# Fitting a minibinder to an Acetobacteraceae oxidoreductase

Target, an oxidoreductase from Acetobacteraceae (possibly one domain of it): MKRLELGGRSVATPATVEAVPFAELETMPGARGVILSPEIDFPQIAPFLDRLDLVVVIFPLFRDGRGFTQARAVREYGKFGGEIRASGHVLPDQANYLRRCGVDAVMLPDEADEAPWRRELARFHTAYQPSVLDGPLGALRRKIG

Starting design, an 89-residue minibinder: MSDREILEEIIEALEKRFKKIERRAKELGIEGDEDYKDVKRFFKRQRNELVEIAEETGKLNPESISLIMLIITVLRDLEKIIKKFEENQ

Predicted structure:
């Protein structure tokens, strides 16, 4: 698996942080990362967010909307300042909306073509640069802030 | 009502809400805004998936419910974009 940043935030999770399944979180008090299967709702994870550096949301199917909702809730209601990653069945045309929900990066197969993802992310950067707005080509969105 | 009929009514309501957004975007002259266009494209993609579910299975289950919830959130994002431009008037 390789990590592709969606941009928007400068956040880095140390390589030593391992994500554990939510079901194991209480039995592993040293864990600083969690994997949320789609059925885990925000009230369940909320008490743990202060100790976590990494939240991974899982997309078992392209049509499954729960990962977007989970990410948004963790970021907006949980005010989580750490890294949110998306894993599983994600598509390049979801890139910008994932970023809007507060997702910092996607995990892709090592052999996956990154070009479609980078093209989608560059579209948003073009909209933010009026002098570049006339071109179909854009650069990746610059991190604000 | 059957699950299929419920799904069809939900789709109709979501489309009606989206058409109101489109009318307002046209009035404000923001149809070309890249943020608006990007979120609108995502709405259409998810709406098409929901229409396919209604046609293929017609089931109101966790999958279709989660997609409906996502589409509602996307519509709210579009409305927030609209409001942002209105407040800058």
């Amino acid at each position: 698996m390789k990590r592709l940043e969606l941009g928007g935030r400068s956040v880095a999770t140390p390589a030593t942080v391992e994500a554990v399944p939510f079901a194991e979180l209480e039995t592993m008090p040293g864990a600083r990362g969690v994997i949320l299967s789609p059925e885990i709702d925000f009230p369940q994870i909320a008490p743990f967010l202060d100790r976590l550096d990494l939240v991974v949301v899982i997309f078992p199917l392209f049509r499954d909307g729960r990962g977007f909702t989970q990410a948004r809730a963790v970021r907006e209601y949980g005010k989580f300042g750490g890294e949110i990653r998306a894993s599983g069945h994600v598509l390049p045309d979801q890139a910008n909306y994932l970023r809007r929900c507060g997702v910092d990066a996607v995990m892709l197969p090592d052999e996956a073509d990154e070009a479609p993802w980078r093209r989608e992310l560059a579209r948003f950067h073009t909209a933010y640069q009026p002098s570049v707005l006339d071109g179909p080509l854009g650069a990746l969105r610059r991190k604000i802030g | 009502m059957s699950d299929r009929e419920i799904l069809e009514e939900i789709i109709e309501a979501l489309e009606k809400r989206f058409k109101k957004i489109e009318r307002r975007a046209k009035e404000l002259g923001i149809e070309g805004d890249e943020d608006y266009k990007d979120v609108k494209r995502f709405f259409k993609r998810q709406r098409n998936e929901l229409v396919e579910i209604a046609e293929e299975t017609g089931k109101l289950n966790p999958e279709s419910i989660s997609l409906i919830m996502l589409i509602i959130t996307v519509l709210r994002d579009l409305e927030k974009i609209i409001k942002k431009f209105e407040e800058n008037q």

The site centres on target Phe68 and Tyr97, with polar Gln94 nearby. Around them, the target presents positive Arg63, Arg66, Arg72, Arg100 and Arg123, negative Asp93 and Glu120, and the ring of Phe124. The binder meets this surface with helices 2 and 3.

All structures and outcomes here are computed from models of the interface, and none is measured. Each step mutates the running best, which at first is the starting design. Mutated positions always belong to the binder.

## The aromatic centre and its neighbours

Problem 1. In what direction, if any, does Phe42 to Tyr move predicted binding?

Solution. Sharply downward. Binder Phe42, on helix 2, rests against target Phe68, Gln94 and Tyr97. With tyrosine, the binder cannot be placed reliably. The only addition is a hydroxyl, which may find neither room nor a hydrogen-bond partner there.

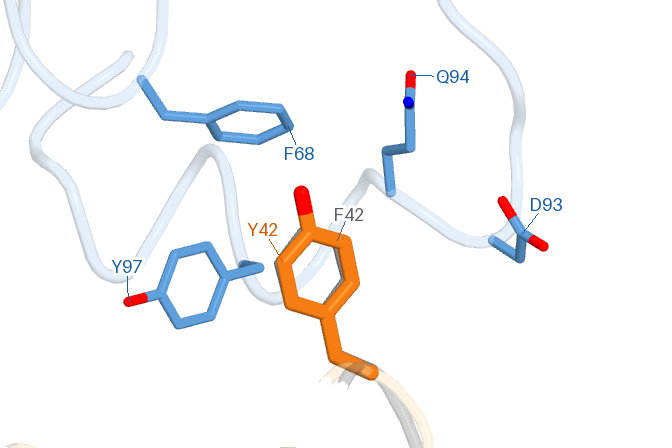
Phe42 to Tyr is overlaid on the earlier pose, with the old side chain gray, the new one orange, and target Phe68, Asp93, Gln94 and Tyr97 blue. The close-ups each come from a single predicted structure, whose polar contacts are dashed; only those that persist from model to model count as bonds in the text.

Problem 2. Say whether Phe42 to Leu hurts or helps modelled binding.

Solution. It hurts badly. Leucine still reaches target Tyr97 but gives up Phe68 and Gln94. Elsewhere, binder Glu34 and Val39 gain contacts, while binder Ser66 loses its hydrogen bond to the backbone of target Gly65. Hydrophobicity alone seems a poor substitute for a broad, flat ring.

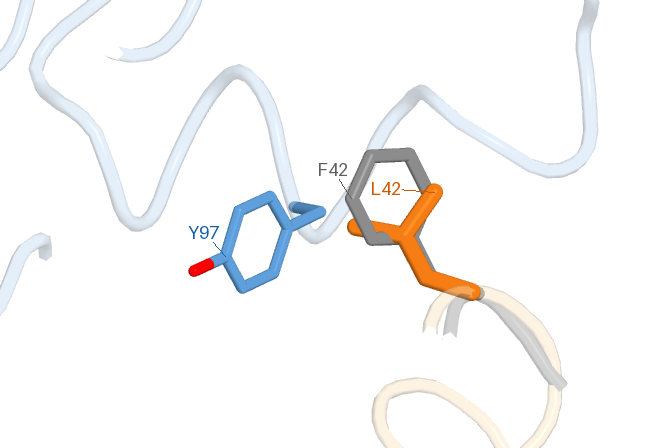
Phe42 to Leu is shown beside target Tyr97, with the old binder overlaid on the new pose.

Problem 3. Is Val74 to Tyr expected to hold the target more firmly than the running best does?

Solution. No, far less firmly. Both side chains reach from helix 3 to target Tyr97, but surrounding contacts rearrange. Despite new salt bridges elsewhere, binder Phe42 loses target Phe68, suggesting that the added ring crowds the centre.

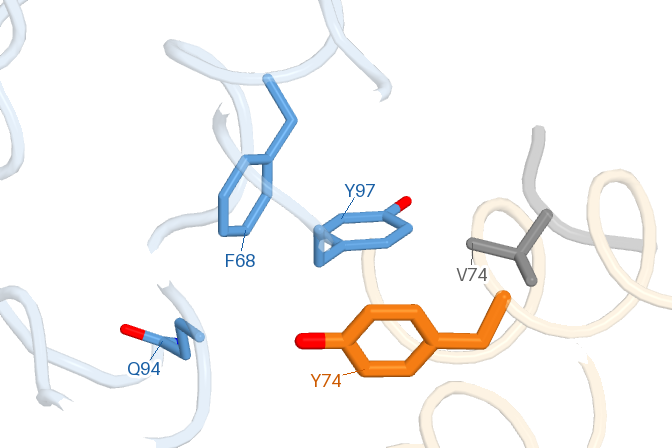
Val74 to Tyr is shown with target Phe68, Gln94 and Tyr97.

Problem 4. Would the Phe42 to Trp variant outcompete the running best for the target?

Solution. No, it is predicted to lose by a wide margin. Phenylalanine's packing gives way to an uncertain pose, so no new contacts can be trusted. The double ring may simply be too large.

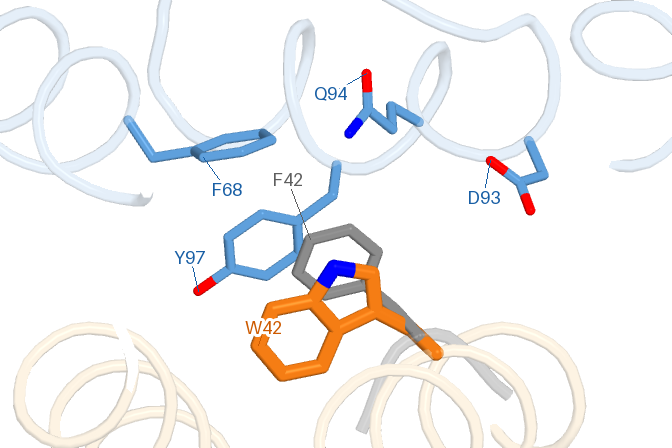
Phe42 to Trp is overlaid on the earlier pose beside target Phe68, Asp93, Gln94 and Tyr97.

Problem 5. Does Arg45 to Tyr strengthen or weaken the modelled complex?

Solution. It weakens it. Binder Arg45, on helix 2, forms a salt bridge with target Asp93, whereas uncharged tyrosine finds no lasting partner. Binder Ser66 also loses its hydrogen bond. The missing charge pair is the likely cost.

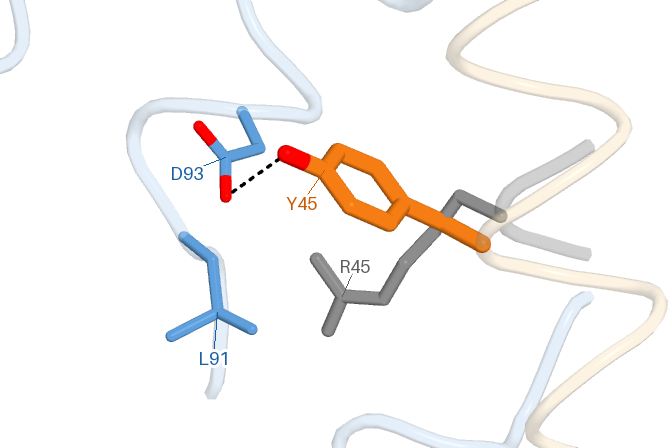
Arg45 to Tyr is shown with target Leu91 and Asp93.

Problem 6. Which way, if either, does Phe42 to Val move computed affinity?

Solution. Steeply downward, and no dependable pose emerges. Short, branched valine probably cannot span target Phe68 and Tyr97 as phenylalanine does.

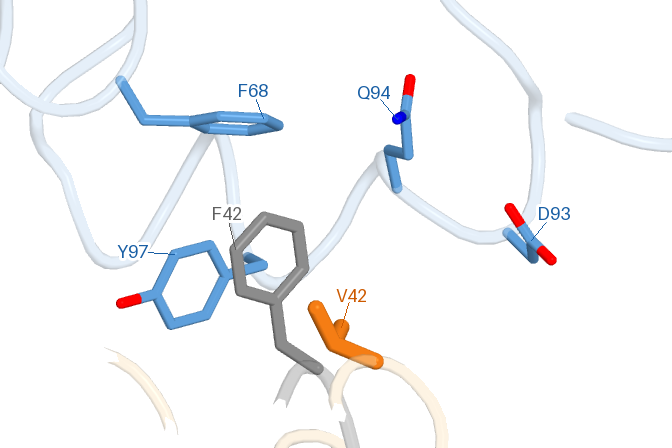
Phe42 to Val is shown with target Phe68, Asp93, Gln94 and Tyr97.

## The arginine-rich rim

Problem 7. Say whether Arg41 to Asp together with Asp77 to Glu hurts or helps predicted binding.

Solution. The pair hurts greatly. On helix 2, binder Arg41 pairs with target Glu120 while lying near the like-charged target Arg123; aspartate pairs with Arg123 instead. On helix 3, binder Glu77 keeps aspartate's bonds to target Arg72 and Tyr97 and also reaches target Arg100 and Val132. However, the pose moves and binder Asp38 loses its salt bridge to target Arg123. This step cannot apportion blame between the mutations.

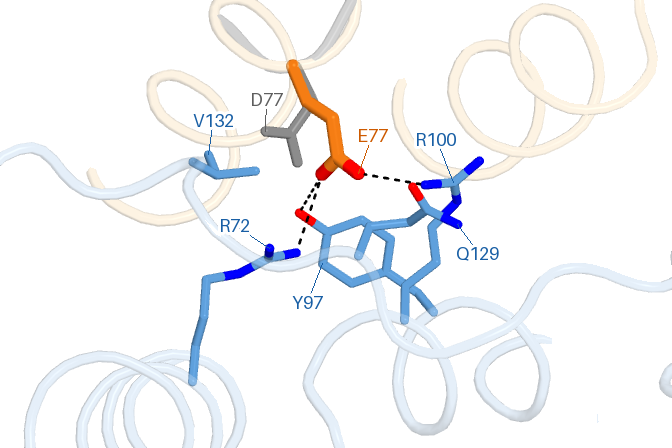
Asp77 to Glu is shown with target Arg72, Tyr97, Arg100 and Val132, with the old binder overlaid on the new pose.

Problem 8. Does Thr73 to Phe leave the target more firmly bound in the prediction?

Solution. No, less firmly. Binder Thr73, on helix 3, leans on target Arg72. Phenylalanine keeps that contact and adds target Thr69, but the binder shifts, perhaps to accommodate the ring at the expense of overall fit.

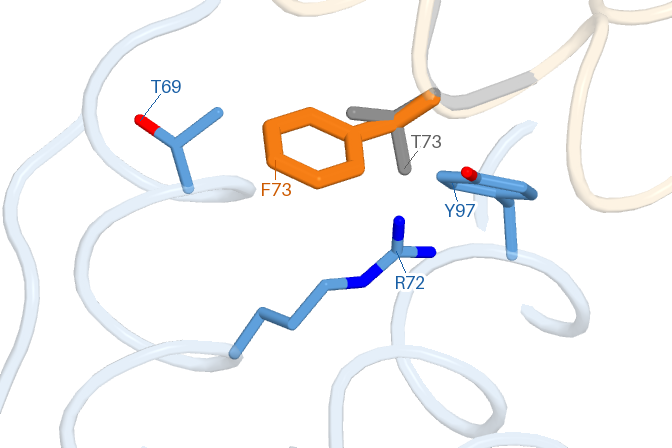
Thr73 to Phe is shown with target Thr69, Arg72 and Tyr97, with the old binder overlaid on the new pose.

Problem 9. Would the Ile53 to Val variant be expected to outcompete the running best?

Solution. Plausibly not; they look evenly matched. Either side chain on helix 2 lies against target Arg63, and binder Val39 loses contact with target Arg100 at little apparent cost. The starting design remains the running best.

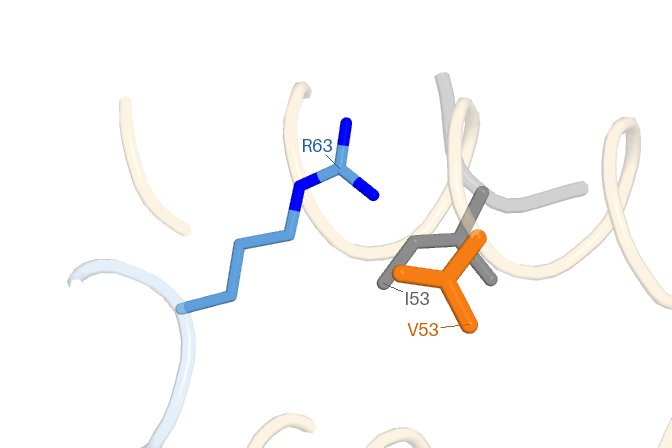
Ile53 to Val is shown with target Arg63.

Problem 10. Does Asp35 to Glu strengthen or weaken the predicted complex?

Solution. It strengthens it, and Glu35 is carried forward. This helix 2 position keeps its salt bridge with target Arg100 and now also touches target Phe124, while binder Glu34 gains a bridge to target Arg123. The extra methylene plausibly supplies useful reach, outweighing the loss of binder Val39's packing and binder Ser66's hydrogen bond.

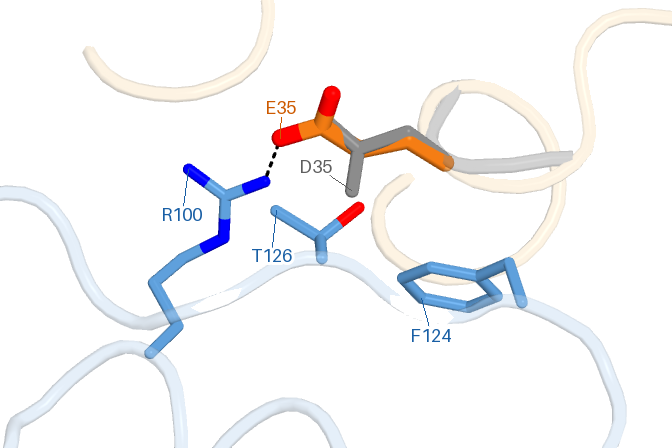
Asp35 to Glu is shown with target Arg100, Phe124 and Thr126, with the old binder overlaid on the new pose.

Problem 11. In what direction, if any, does Ser66 to Asn move modelled binding?

Solution. It stays roughly put, so Ser66 remains. Both small polar side chains on helix 3 sit against target Arg66. New contacts from binder Asp77 to target Arg100 and from binder Lys80 to the backbone of target Pro130 bring no evident benefit.

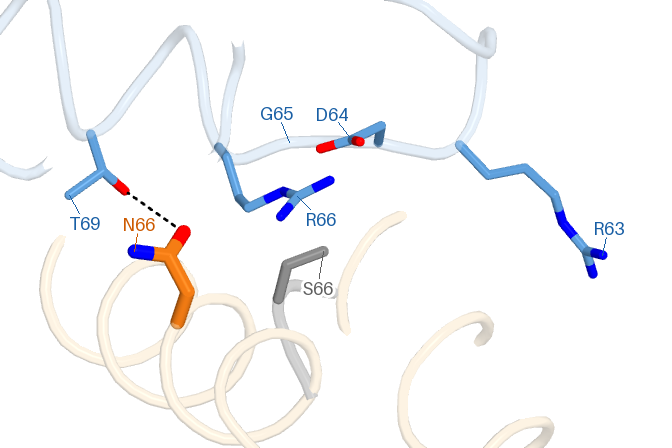
Ser66 to Asn is shown with target Arg63, Asp64, Gly65, Arg66 and Thr69.

Problem 12. Say whether Ile53 to Val, now alongside Glu35, hurts or helps predicted binding.

Solution. It helps, and Val53 joins the running best. Valine only grazes target Arg63, where isoleucine makes fuller contact, and binder Asp77 gains packing against target Arg100. These contacts do not clearly explain the gain. Comparison with step 9 suggests that a mutation's value can depend on the rest of the design.

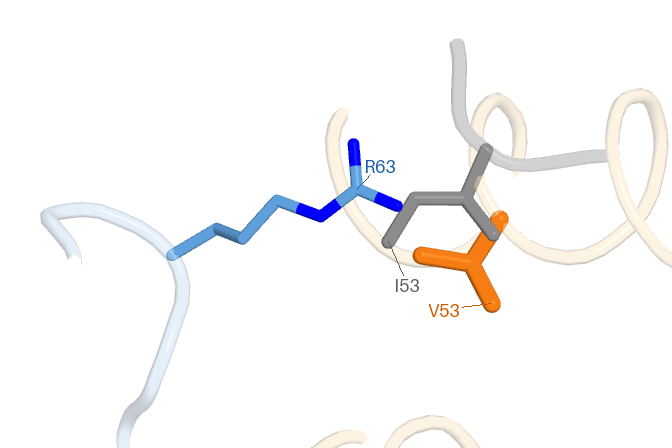
Ile53 to Val is shown beside target Arg63.

## The helix faces, from edge to centre

Problem 13. Is Val39 to Ile with Arg41 to Leu expected to hold the target more firmly than the running best does?

Solution. No, less firmly. On helix 2, isoleucine presses against target Arg100, which valine only brushes. Leucine trades arginine's contacts with target Asp93 and Glu120 for packing against target Arg123 and Phe124. The pose changes: binder Arg45 takes over the bridge to target Glu120, while binder Glu34 loses its bonds to target Arg123 and binder Glu35 leaves target Phe124. Either mutation, or both, could be responsible.

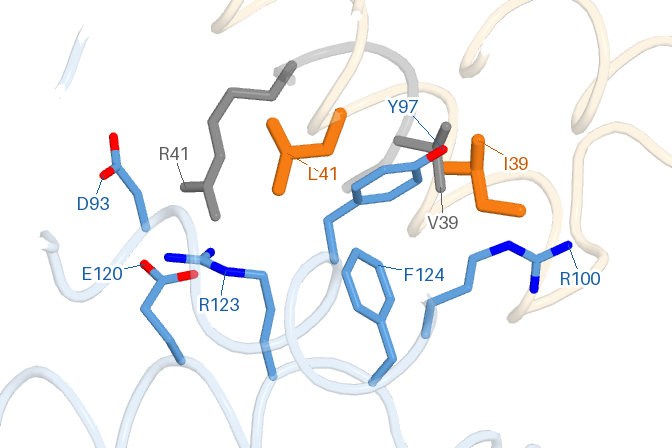
Val39 to Ile and Arg41 to Leu are shown with target Asp93, Tyr97, Arg100, Glu120, Arg123 and Phe124.

Problem 14. Would a variant with Glu35 to Leu and Asp38 to Trp outcompete the running best?

Solution. No, it is predicted to lose heavily, and its placement is uncertain. The two helix 2 acids bridge to target Arg100 and Arg123 respectively, and both touch target Phe124. Hydrophobic replacements cannot supply those charges, a likely explanation, although neither is tested alone.

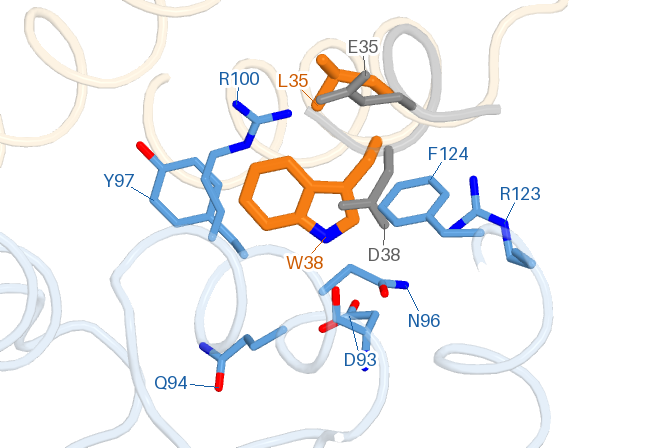
Glu35 to Leu and Asp38 to Trp are overlaid on the earlier pose near target Asn96, Arg100, Arg123 and Phe124.

Problem 15. Does Pro62 to Glu strengthen or weaken the computed complex?

Solution. It does neither appreciably, and the running best stands. Proline on helix 3 has no consistent target contact, while glutamate pairs with target Arg66. Such a bridge may barely repay the cost of drawing its charges away from water.

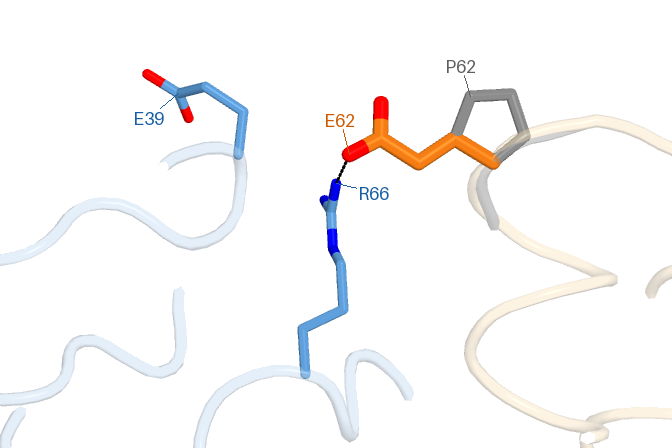
Pro62 to Glu is shown with target Glu39 and Arg66, with the old binder overlaid on the new pose.

Problem 16. Which way, if either, does Arg41 to Glu move predicted affinity?

Solution. Far downward. Glutamate bridges to target Arg123 but forfeits arginine's contacts with target Asp93 and Glu120. The binder shifts, and its Glu34 loses target Arg123 and Phe124. As in step 7, an acid here seems to displace another binder acid from the same arginine.

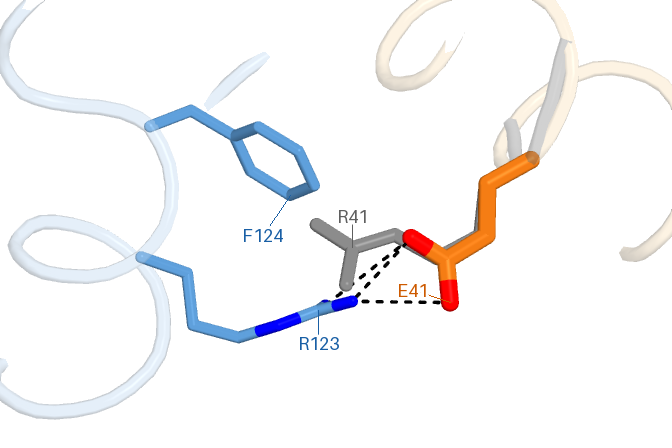
Arg41 to Glu is shown with target Arg123 and Phe124, with the old binder overlaid on the new pose.

Problem 17. Say whether Glu9 to Ile hurts or helps modelled binding.

Solution. Neither, so Glu9 stays. The position lies on helix 1, and neither side chain engages the target steadily, which probably explains the indifference.

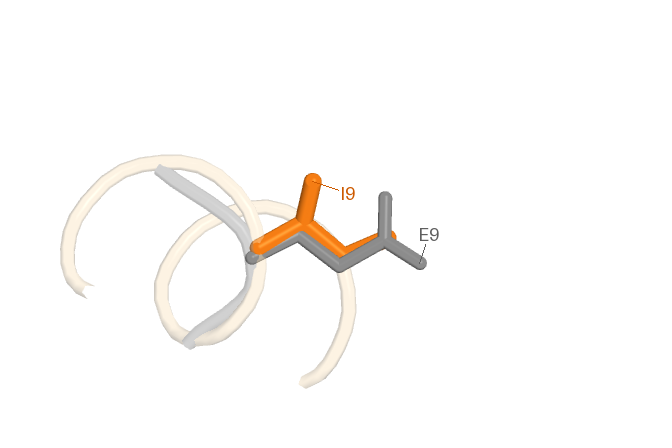
Glu9 to Ile is shown with the old binder overlaid on the new pose and no target residue near enough to draw.

Problem 18. Does Phe42 to Glu leave the target more firmly bound in the prediction?

Solution. No, much less firmly. Glutamate keeps contact with target Tyr97 and hydrogen-bonds to target Gln94, but misses target Phe68. Binder Asp38 also loses packing against target Arg123. The hydrogen bond probably cannot make up for removing the ring and placing a charge among aromatics.

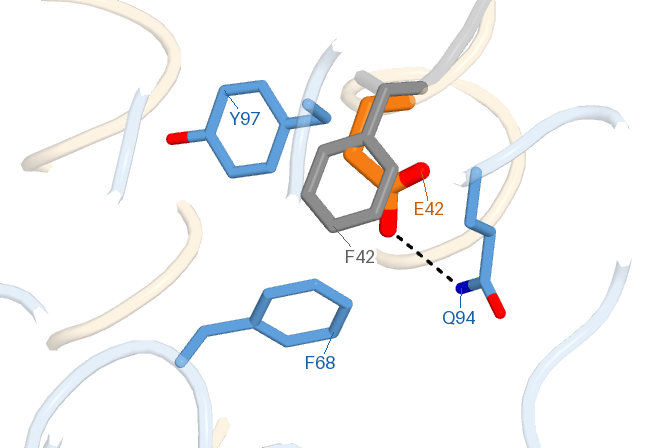
Phe42 to Glu is shown with target Phe68, Gln94 and Tyr97.

Problem 19. Would Glu49 to Ala with Pro62 to Glu be expected to outcompete the running best?

Solution. Yes, plausibly, and both mutations are kept. Glutamate at binder position 49, on helix 2, lies against target Arg63, which alanine scarcely reaches. Binder Glu62 again adds a bridge to target Arg66, and binder Glu34, Asp38 and Val53 gain packing against target Ala127, Asn96 and Arg63 respectively. Since Pro62 to Glu alone changes little in step 15, Ala49 appears to matter, by itself or with Glu62, perhaps by letting the helix settle.

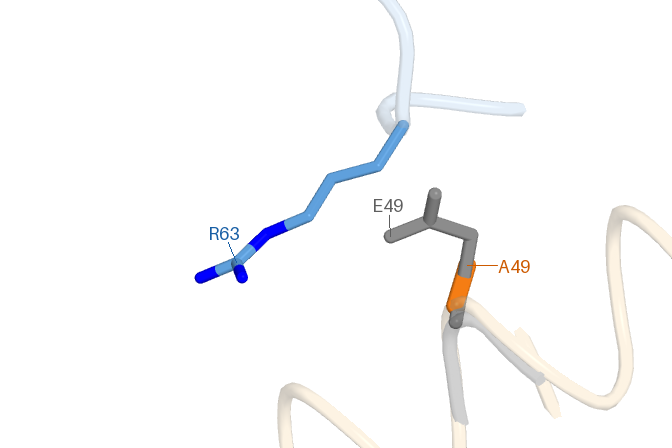
Glu49 to Ala is shown with target Arg63.

## The whole interface

The overall best carries Asp35 to Glu, Glu49 to Ala, Ile53 to Val and Pro62 to Glu. It is predicted to bind far better than the starting design, and its interface is modelled with confidence.

Final sequence: MSDREILEEIIEALEKRFKKIERRAKELGIEGDEEYKDVKRFFKRQRNALVEVAEETGKLNEESISLIMLIITVLRDLEKIIKKFEENQ

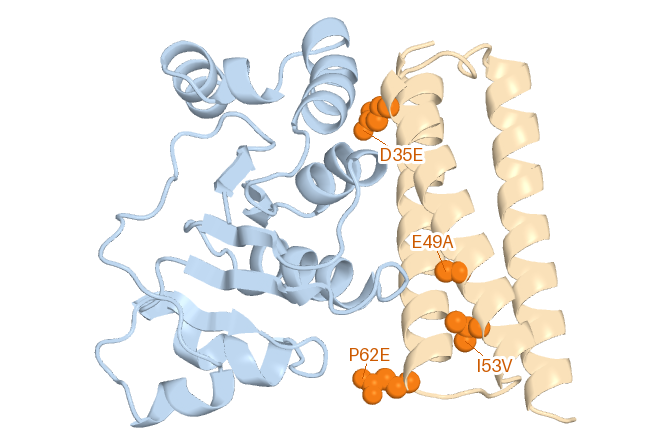
The final complex is shown with the target pale blue, the binder pale orange, and side chains that differ from the start as orange spheres.

At the centre, the predictions favor phenylalanine at binder position 42, against target Phe68 and Tyr97. Every replacement tried, whether smaller, larger or charged, fares far worse. Binder Leu70, Thr73 and Val74 pack alongside it, and the compact residues at 73 and 74 do better than the aromatics tried there.

Around the rim, they favor complementary charges with suitable reach. Binder Glu35 meets target Arg100 and Phe124, binder Glu34 and Asp38 pair with target Arg123, and binder Asp77 links target Arg72 and Tyr97. Binder Arg41 and Arg45 answer target Glu120 and Asp93. Near target Arg63, the best model combines small residues at binder positions 49 and 53 with salt bridges from binder Glu52, Glu56 and Glu63, while binder Glu62 meets target Arg66.

The predictions argue against crowding the aromatic centre, placing an acid at binder position 41, or trading the rim's salt bridges for hydrophobic bulk. A new contact is best judged together with whatever it displaces.